# Fitting a minibinder to a bacterial DUF1905 protein

A tyrosine on a loop of the target, a bacterial DUF1905 domain-containing protein, offers a broad aromatic face to a three-helix, 74-residue minibinder. We follow substitutions in that binder, each made on the best design so far and compared with it. Nothing here was made or tested in a laboratory: structures and binding effects alike are predictions.

Target sequence: MKRNDVMHYLFRSGCYKEGNRVFIKIPFNVWDTCGKKGNIPVKATIDDIAFECKLIPKGNGDYLLPLNKDIFSKLGSSGEYDVRFTLLEQLTRITNDSPYDKDNPIRQIESISYLKQPHNGYCGQTCLAMLAGISVDEVIKIMKSTKWQASISKVLETLDYFGFSYKKPVYTHGEKVMFPKCCIINSRGCEKSHLLVYFDGVFYDPATGVSKDYPHKTIISYIEVSTLNRT

Starting binder: MSKIERIFSFLFYAKEIADESKDKKELKKILKELIKRKKEFDENFDPDDFDDDDWFEVYHFFKHLIKKLRKRLK

## Design 1: Position 64

With phenylalanine in place of His64, on helix 3, the binder should hold the target more tightly. Both rings rest against target His173 and Glu175, but phenylalanine gives up a hydrogen bond to Glu175, and binder Lys15 stops packing on target His173 and Gly174. The contacts alone do not explain the gain, though a less polar ring may be easier to bury. Phe64 is carried forward.

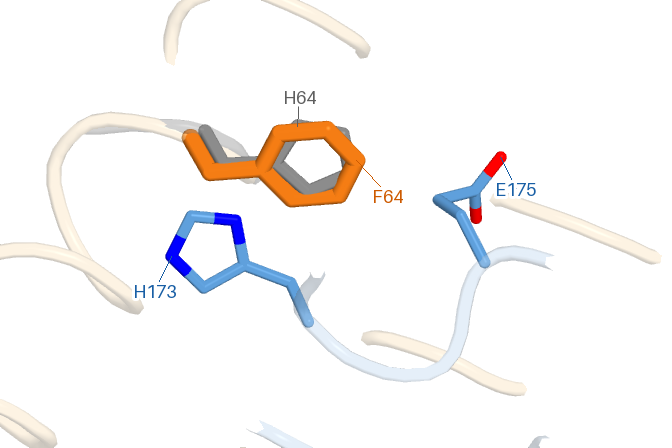
Phenylalanine (orange) in place of His64 (gray), with target His173 and Glu175 (blue). Dashes in these pictures mark polar contacts in a single prediction; some don't hold up in repeat predictions, and the text doesn't count them.

## Design 2: Positions 4 and 60

Phenylalanine in place of both Ile4 and His60 is predicted to be very unfavorable for binding. On helix 1, position 4 loses its faint touch on target Arg188. On helix 3, His60 packs against target Tyr171 and makes a backbone hydrogen bond with target His173, whereas phenylalanine only grazes them. Either loss could be responsible, and neither substitution is kept.

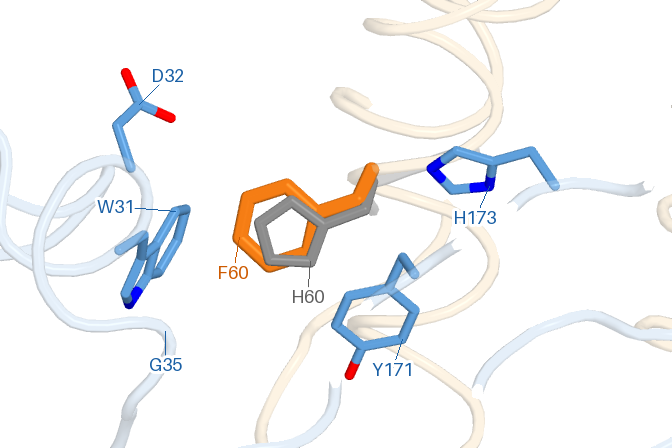
Phenylalanine in place of His60, near target Tyr171 and His173.

## Design 3: Positions 56 and 63

For asparagine in place of Phe56 and leucine in place of Lys63, the prediction is much weaker binding. The variant has no reliable placement on the target. Of these helix 3 residues, Phe56 only brushes target Tyr171 and Lys63 makes no lasting contact, so the old contacts explain little. Both stay as they were.

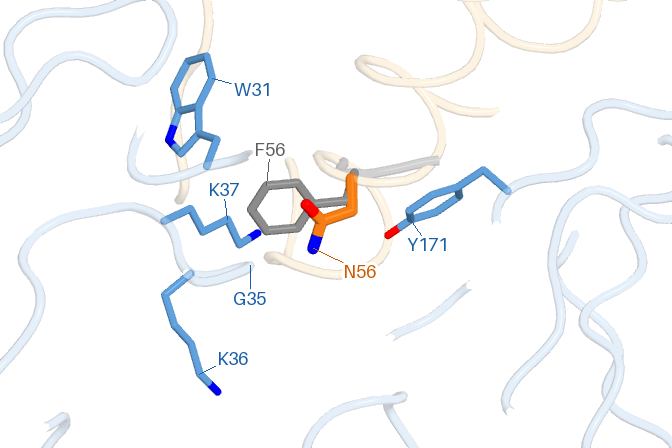
Asparagine in place of Phe56, laid onto the earlier pose, with target Trp31, Lys36 and Tyr171.

## Design 4: Positions 52 and 53

Glutamine in place of Asp52 and arginine in place of Asp53 should loosen binding greatly. Again the complex cannot be modelled with confidence. Asp53 lies against target Ile152, while Asp52 has no steady partner. Acidic residues often stabilize the start of a helix, so removing both may unsettle helix 3. The pair is discarded.

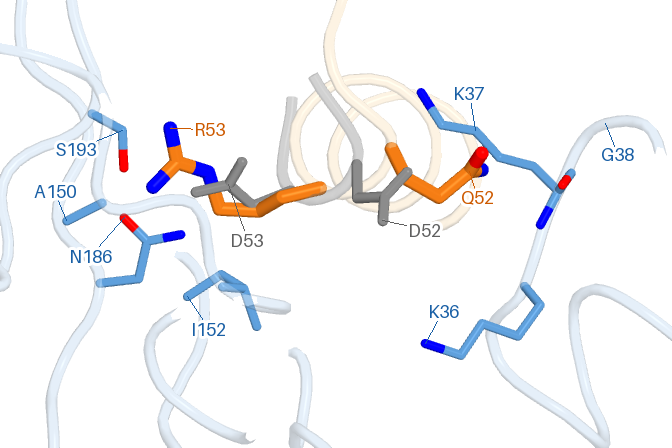
Glutamine and arginine in place of Asp52 and Asp53, laid onto the earlier pose, with target Lys36, Lys37 and Ile152.

## Design 5: Positions 56 and 64

The predicted effect of isoleucine in place of Phe56 and tryptophan in place of Phe64 is unfavorable. Position 56 trades its light touch on target Tyr171 for packing on target Glu18. Tryptophan keeps the partners of Phe64, and binder Lys15 regains its packing, but binder Lys68 loses its salt bridge to target Glu175. The bulkier ring may disturb that pairing, although isoleucine could equally be the cause. Neither is retained.

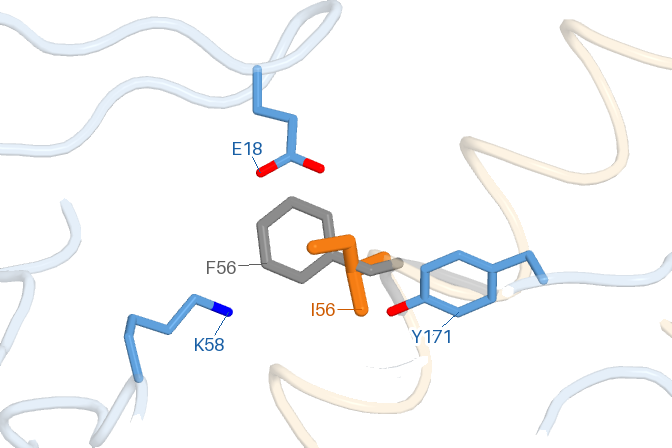
Isoleucine in place of Phe56, the old binder laid onto the new pose, with target Glu18, Lys58 and Tyr171.

## Design 6: Positions 5 and 53

With aspartate in place of Glu5 and tyrosine in place of Asp53, predicted binding improves greatly. On helix 1, Glu5 sits near the like charge of target Glu191; the shorter aspartate instead forms a salt bridge with target Arg188. Tyr53 extends beyond target Ile152 to Ser153, Leu156 and Pro169, a mostly nonpolar patch that should suit a ring better than a carboxylate.

Elsewhere, binder Lys15 gains a hydrogen bond to the backbone of target His173, binder Asp51 gains one to target Ser153, and binder Phe56 settles against target Tyr171. Both substitutions are carried forward, and their shares of the gain cannot be separated.

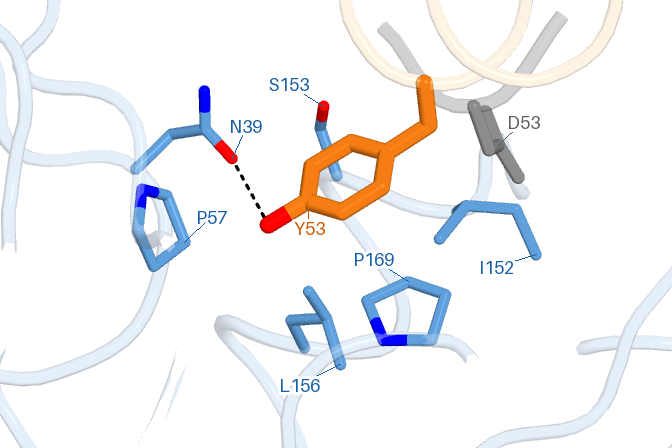
Tyrosine in place of Asp53, the old binder laid onto the new pose, with target Ile152, Ser153, Leu156 and Pro169.

## Design 7: Positions 57 and 60

A variant with proline in place of Glu57 and tyrosine in place of His60 should bind about as well as the best design so far. Proline still packs on target Tyr171 and Ile220 but cannot make the glutamate's hydrogen bonds to target Asn186 and Ser221. Tyr60 stays on Tyr171 without the backbone bond to target His173. These bonds appear dispensable in this combination, but the pair is not adopted.

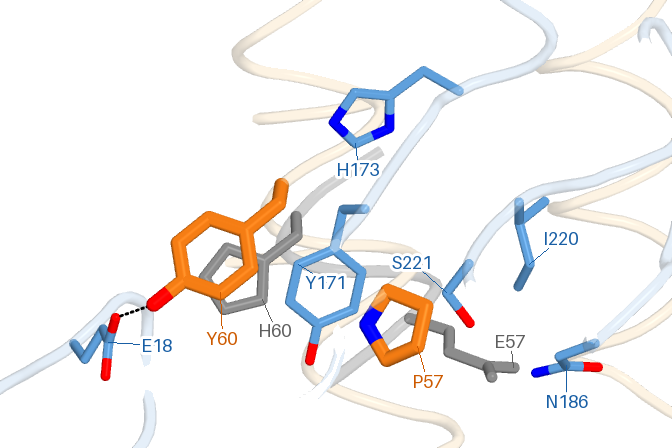
Proline and tyrosine in place of Glu57 and His60, with target Tyr171, His173, Asn186, Ile220 and Ser221.

## Design 8: Positions 4 and 56

Threonine in place of Ile4 and leucine in place of Phe56 are expected to work against binding. Threonine, like isoleucine, hardly reaches target Arg188. Leucine only skims target Tyr171, where phenylalanine now packs, and binder Phe12 loses contact with target Ile220. Position 56 may need a broad ring, though the threonine complicates that reading. Both are dropped.

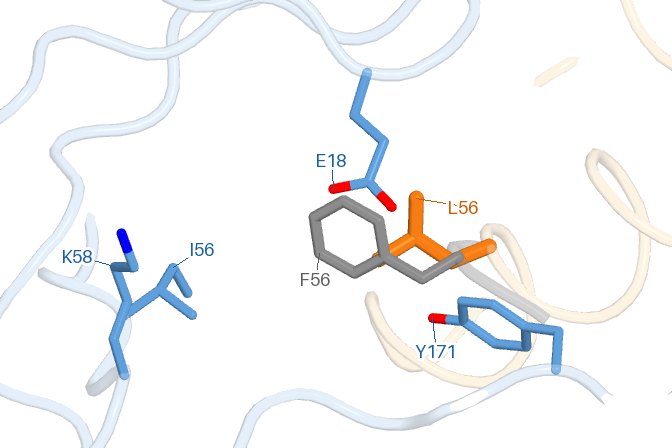
Leucine in place of Phe56, with target Glu18, Ile56, Lys58 and Tyr171.

## Design 9: Positions 9 and 42

Isoleucine in place of Ser9 and glutamate in place of Asp42 leave predicted binding essentially unchanged. Position 9, on helix 1, has no steady target contact either way. Position 42, on helix 2, stops packing on target Asn20 but keeps its backbone hydrogen bond there, which may explain the tolerance. The original residues stay.

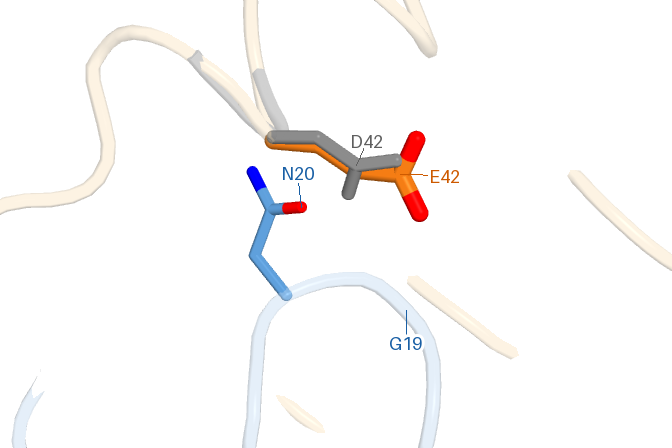
Glutamate in place of Asp42, beside target Gly19 and Asn20.

## Design 10: Positions 15 and 64

With methionine in place of Lys15 and glutamate in place of Phe64, the binder should hold far less tightly. Methionine cannot supply the lysine's salt bridge to target Glu175 or its hydrogen bond to the backbone of target His173. Glu64 loses the ring's packing on both. Together they remove a positive charge and add a negative one near an acidic target residue, a plausible reason for the decline. A new salt bridge from binder Asp19 to target Lys217 does not compensate, and the pair is set aside.

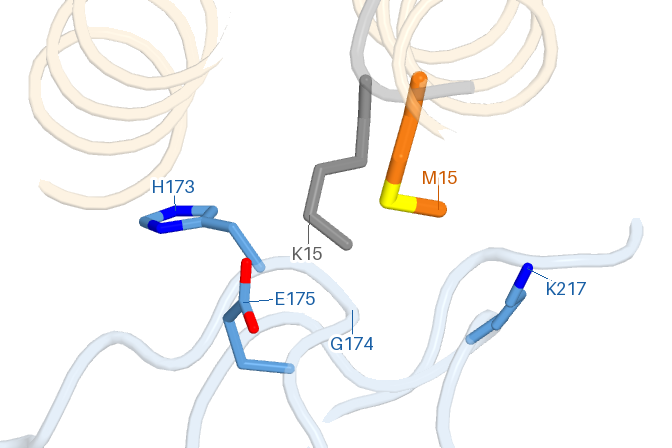
Methionine in place of Lys15, with target His173, Gly174, Glu175 and Lys217.

## Design 11: Positions 19 and 57

The computed effect of phenylalanine in place of Asp19 and leucine in place of Glu57 is strongly unfavorable. No trustworthy complex emerges, even though removing Asp19 from helix 1 should relieve repulsion with target Glu175. Leucine cannot hydrogen-bond to target Asn186 and Ser221, but neither could the tolerated proline, so the cause remains unclear. Neither substitution is kept.

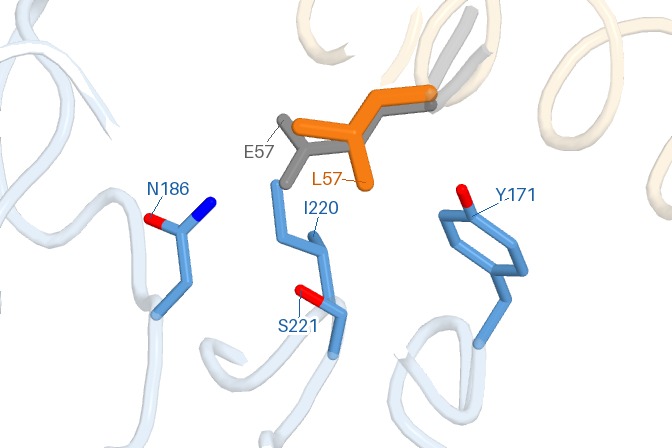
Leucine in place of Glu57, with target Tyr171, Asn186, Ile220 and Ser221.

## Design 12: Positions 8 and 59

Tyrosine in place of Phe8 and phenylalanine in place of Tyr59 weaken predicted binding. One ring gains a hydroxyl and the other loses one, yet position 8 on helix 1 still packs on target Arg188 and Ile220, and position 59 on helix 3 on target Glu18 and Gly19. The contacts offer no explanation, and the pair is not carried forward.

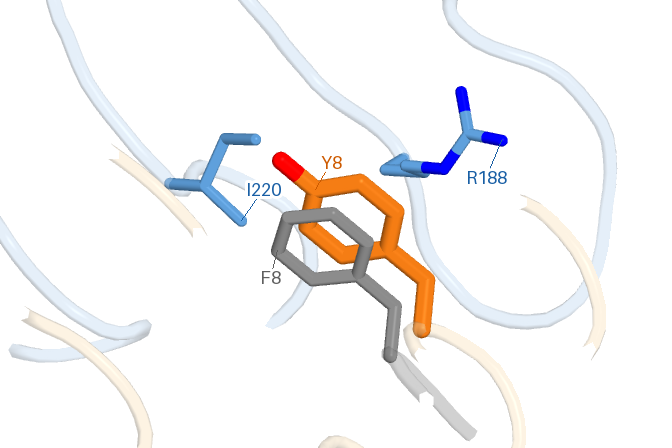
Tyrosine in place of Phe8, with target Arg188 and Ile220.

## Design 13: Position 59

With only phenylalanine in place of Tyr59, the binder should match the best design so far. The ring covers target Glu18 and Gly19 with or without its hydroxyl. This points to Tyr8 as the liability in design 12, perhaps because burying a hydroxyl near target Ile220 is costly. Tyr59 stays.

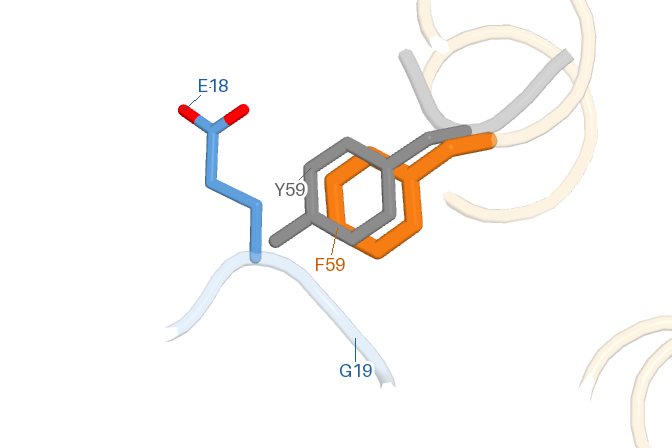
Phenylalanine in place of Tyr59, with target Glu18 and Gly19.

## Design 14: Position 45

Glutamine in place of Phe45 is predicted to be neutral for binding. This loop position exchanges packing on target Arg21 for a backbone hydrogen bond with target Asn20. The ring therefore seems optional, though the substitution is not adopted.

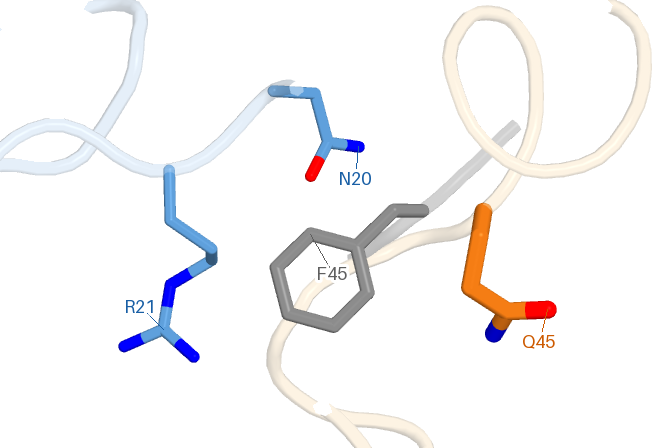
Glutamine in place of Phe45, with target Asn20 and Arg21.

## Design 15: Position 12

For leucine in place of Phe12, on helix 1, predicted binding is about the same. The smaller side chain keeps its contact with target Arg188 but no longer reaches target Thr218 or Ile220, suggesting that those contacts add little. Phe12 remains.

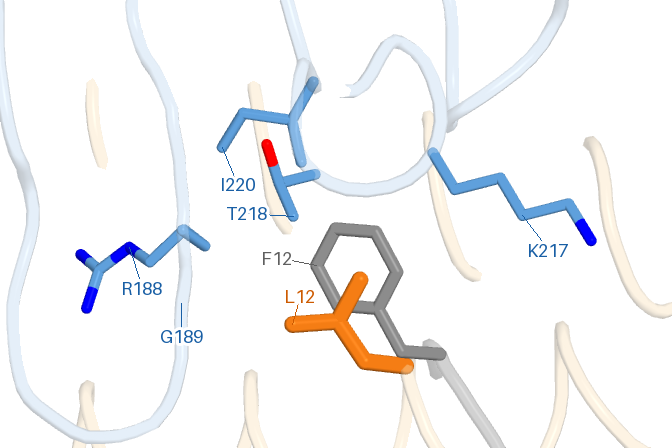
Leucine in place of Phe12, with target Arg188, Thr218 and Ile220.

## Design 16: Positions 4 and 56

Leucine in place of Ile4 and tryptophan in place of Phe56 should tighten binding. Leucine packs on target Arg188, which isoleucine scarcely reaches. Tryptophan keeps the contact with target Tyr171, spreads onto target Phe23, Ile56 and Leu64, and hydrogen-bonds to target Glu18. Binder Trp55 also comes to rest on target Phe23. An indole, with its large nonpolar face and one hydrogen-bond donor, seems well matched to this surface, although leucine may share the credit. Both are kept.

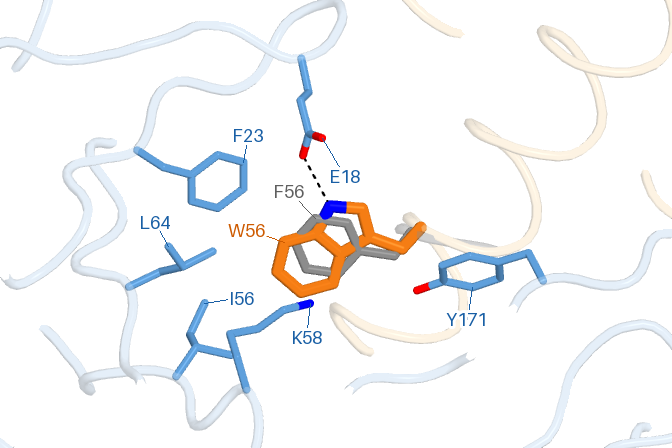
Tryptophan in place of Phe56, with target Glu18, Phe23, Ile56, Leu64 and Tyr171.

## What this target wants

Design 16 is the best overall, carrying Leu4, Asp5, Tyr53, Trp56 and Phe64. Its interface is modelled with confidence, and it is predicted to bind far better than the starting binder.

Final binder: MSKLDRIFSFLFYAKEIADESKDKKELKKILKELIKRKKEFDENFDPDDFDDYDWWEVYHFFKFLIKKLRKRLK

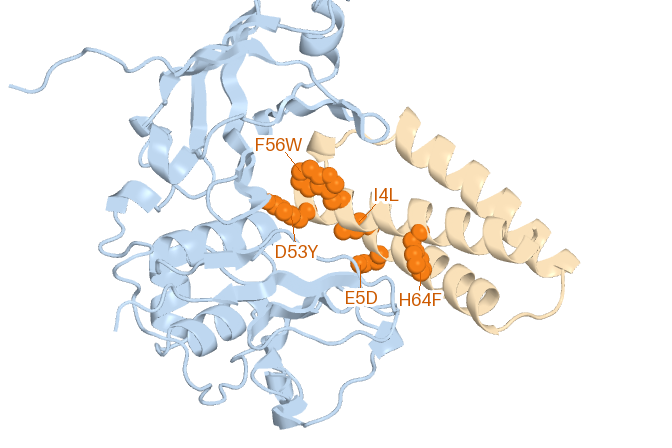
The final complex, with the target pale blue, the binder pale orange and the changed side chains as orange spheres.

The predictions favor aromatic side chains along binder helix 3: tyrosine at 53 against target Ile152, Leu156 and Pro169, tryptophan at 56 between target Phe23 and Tyr171, and phenylalanine at 64 on target His173. On helix 1, they favor Leu4, Asp5 and Phe8 around target Arg188, while binder Lys15 and Lys68 complement target Glu175. Binder positions 9, 12, 42, 45 and 59 tolerate the substitutions tried.

The predictions argue against a smaller side chain at binder position 56, a hydroxyl on the ring at 8, stripping the acids from 52 and 53 in favor of glutamine and arginine, and making the binder more negative beside target Glu175. These cautions come from paired substitutions, so each is an inference about which change matters.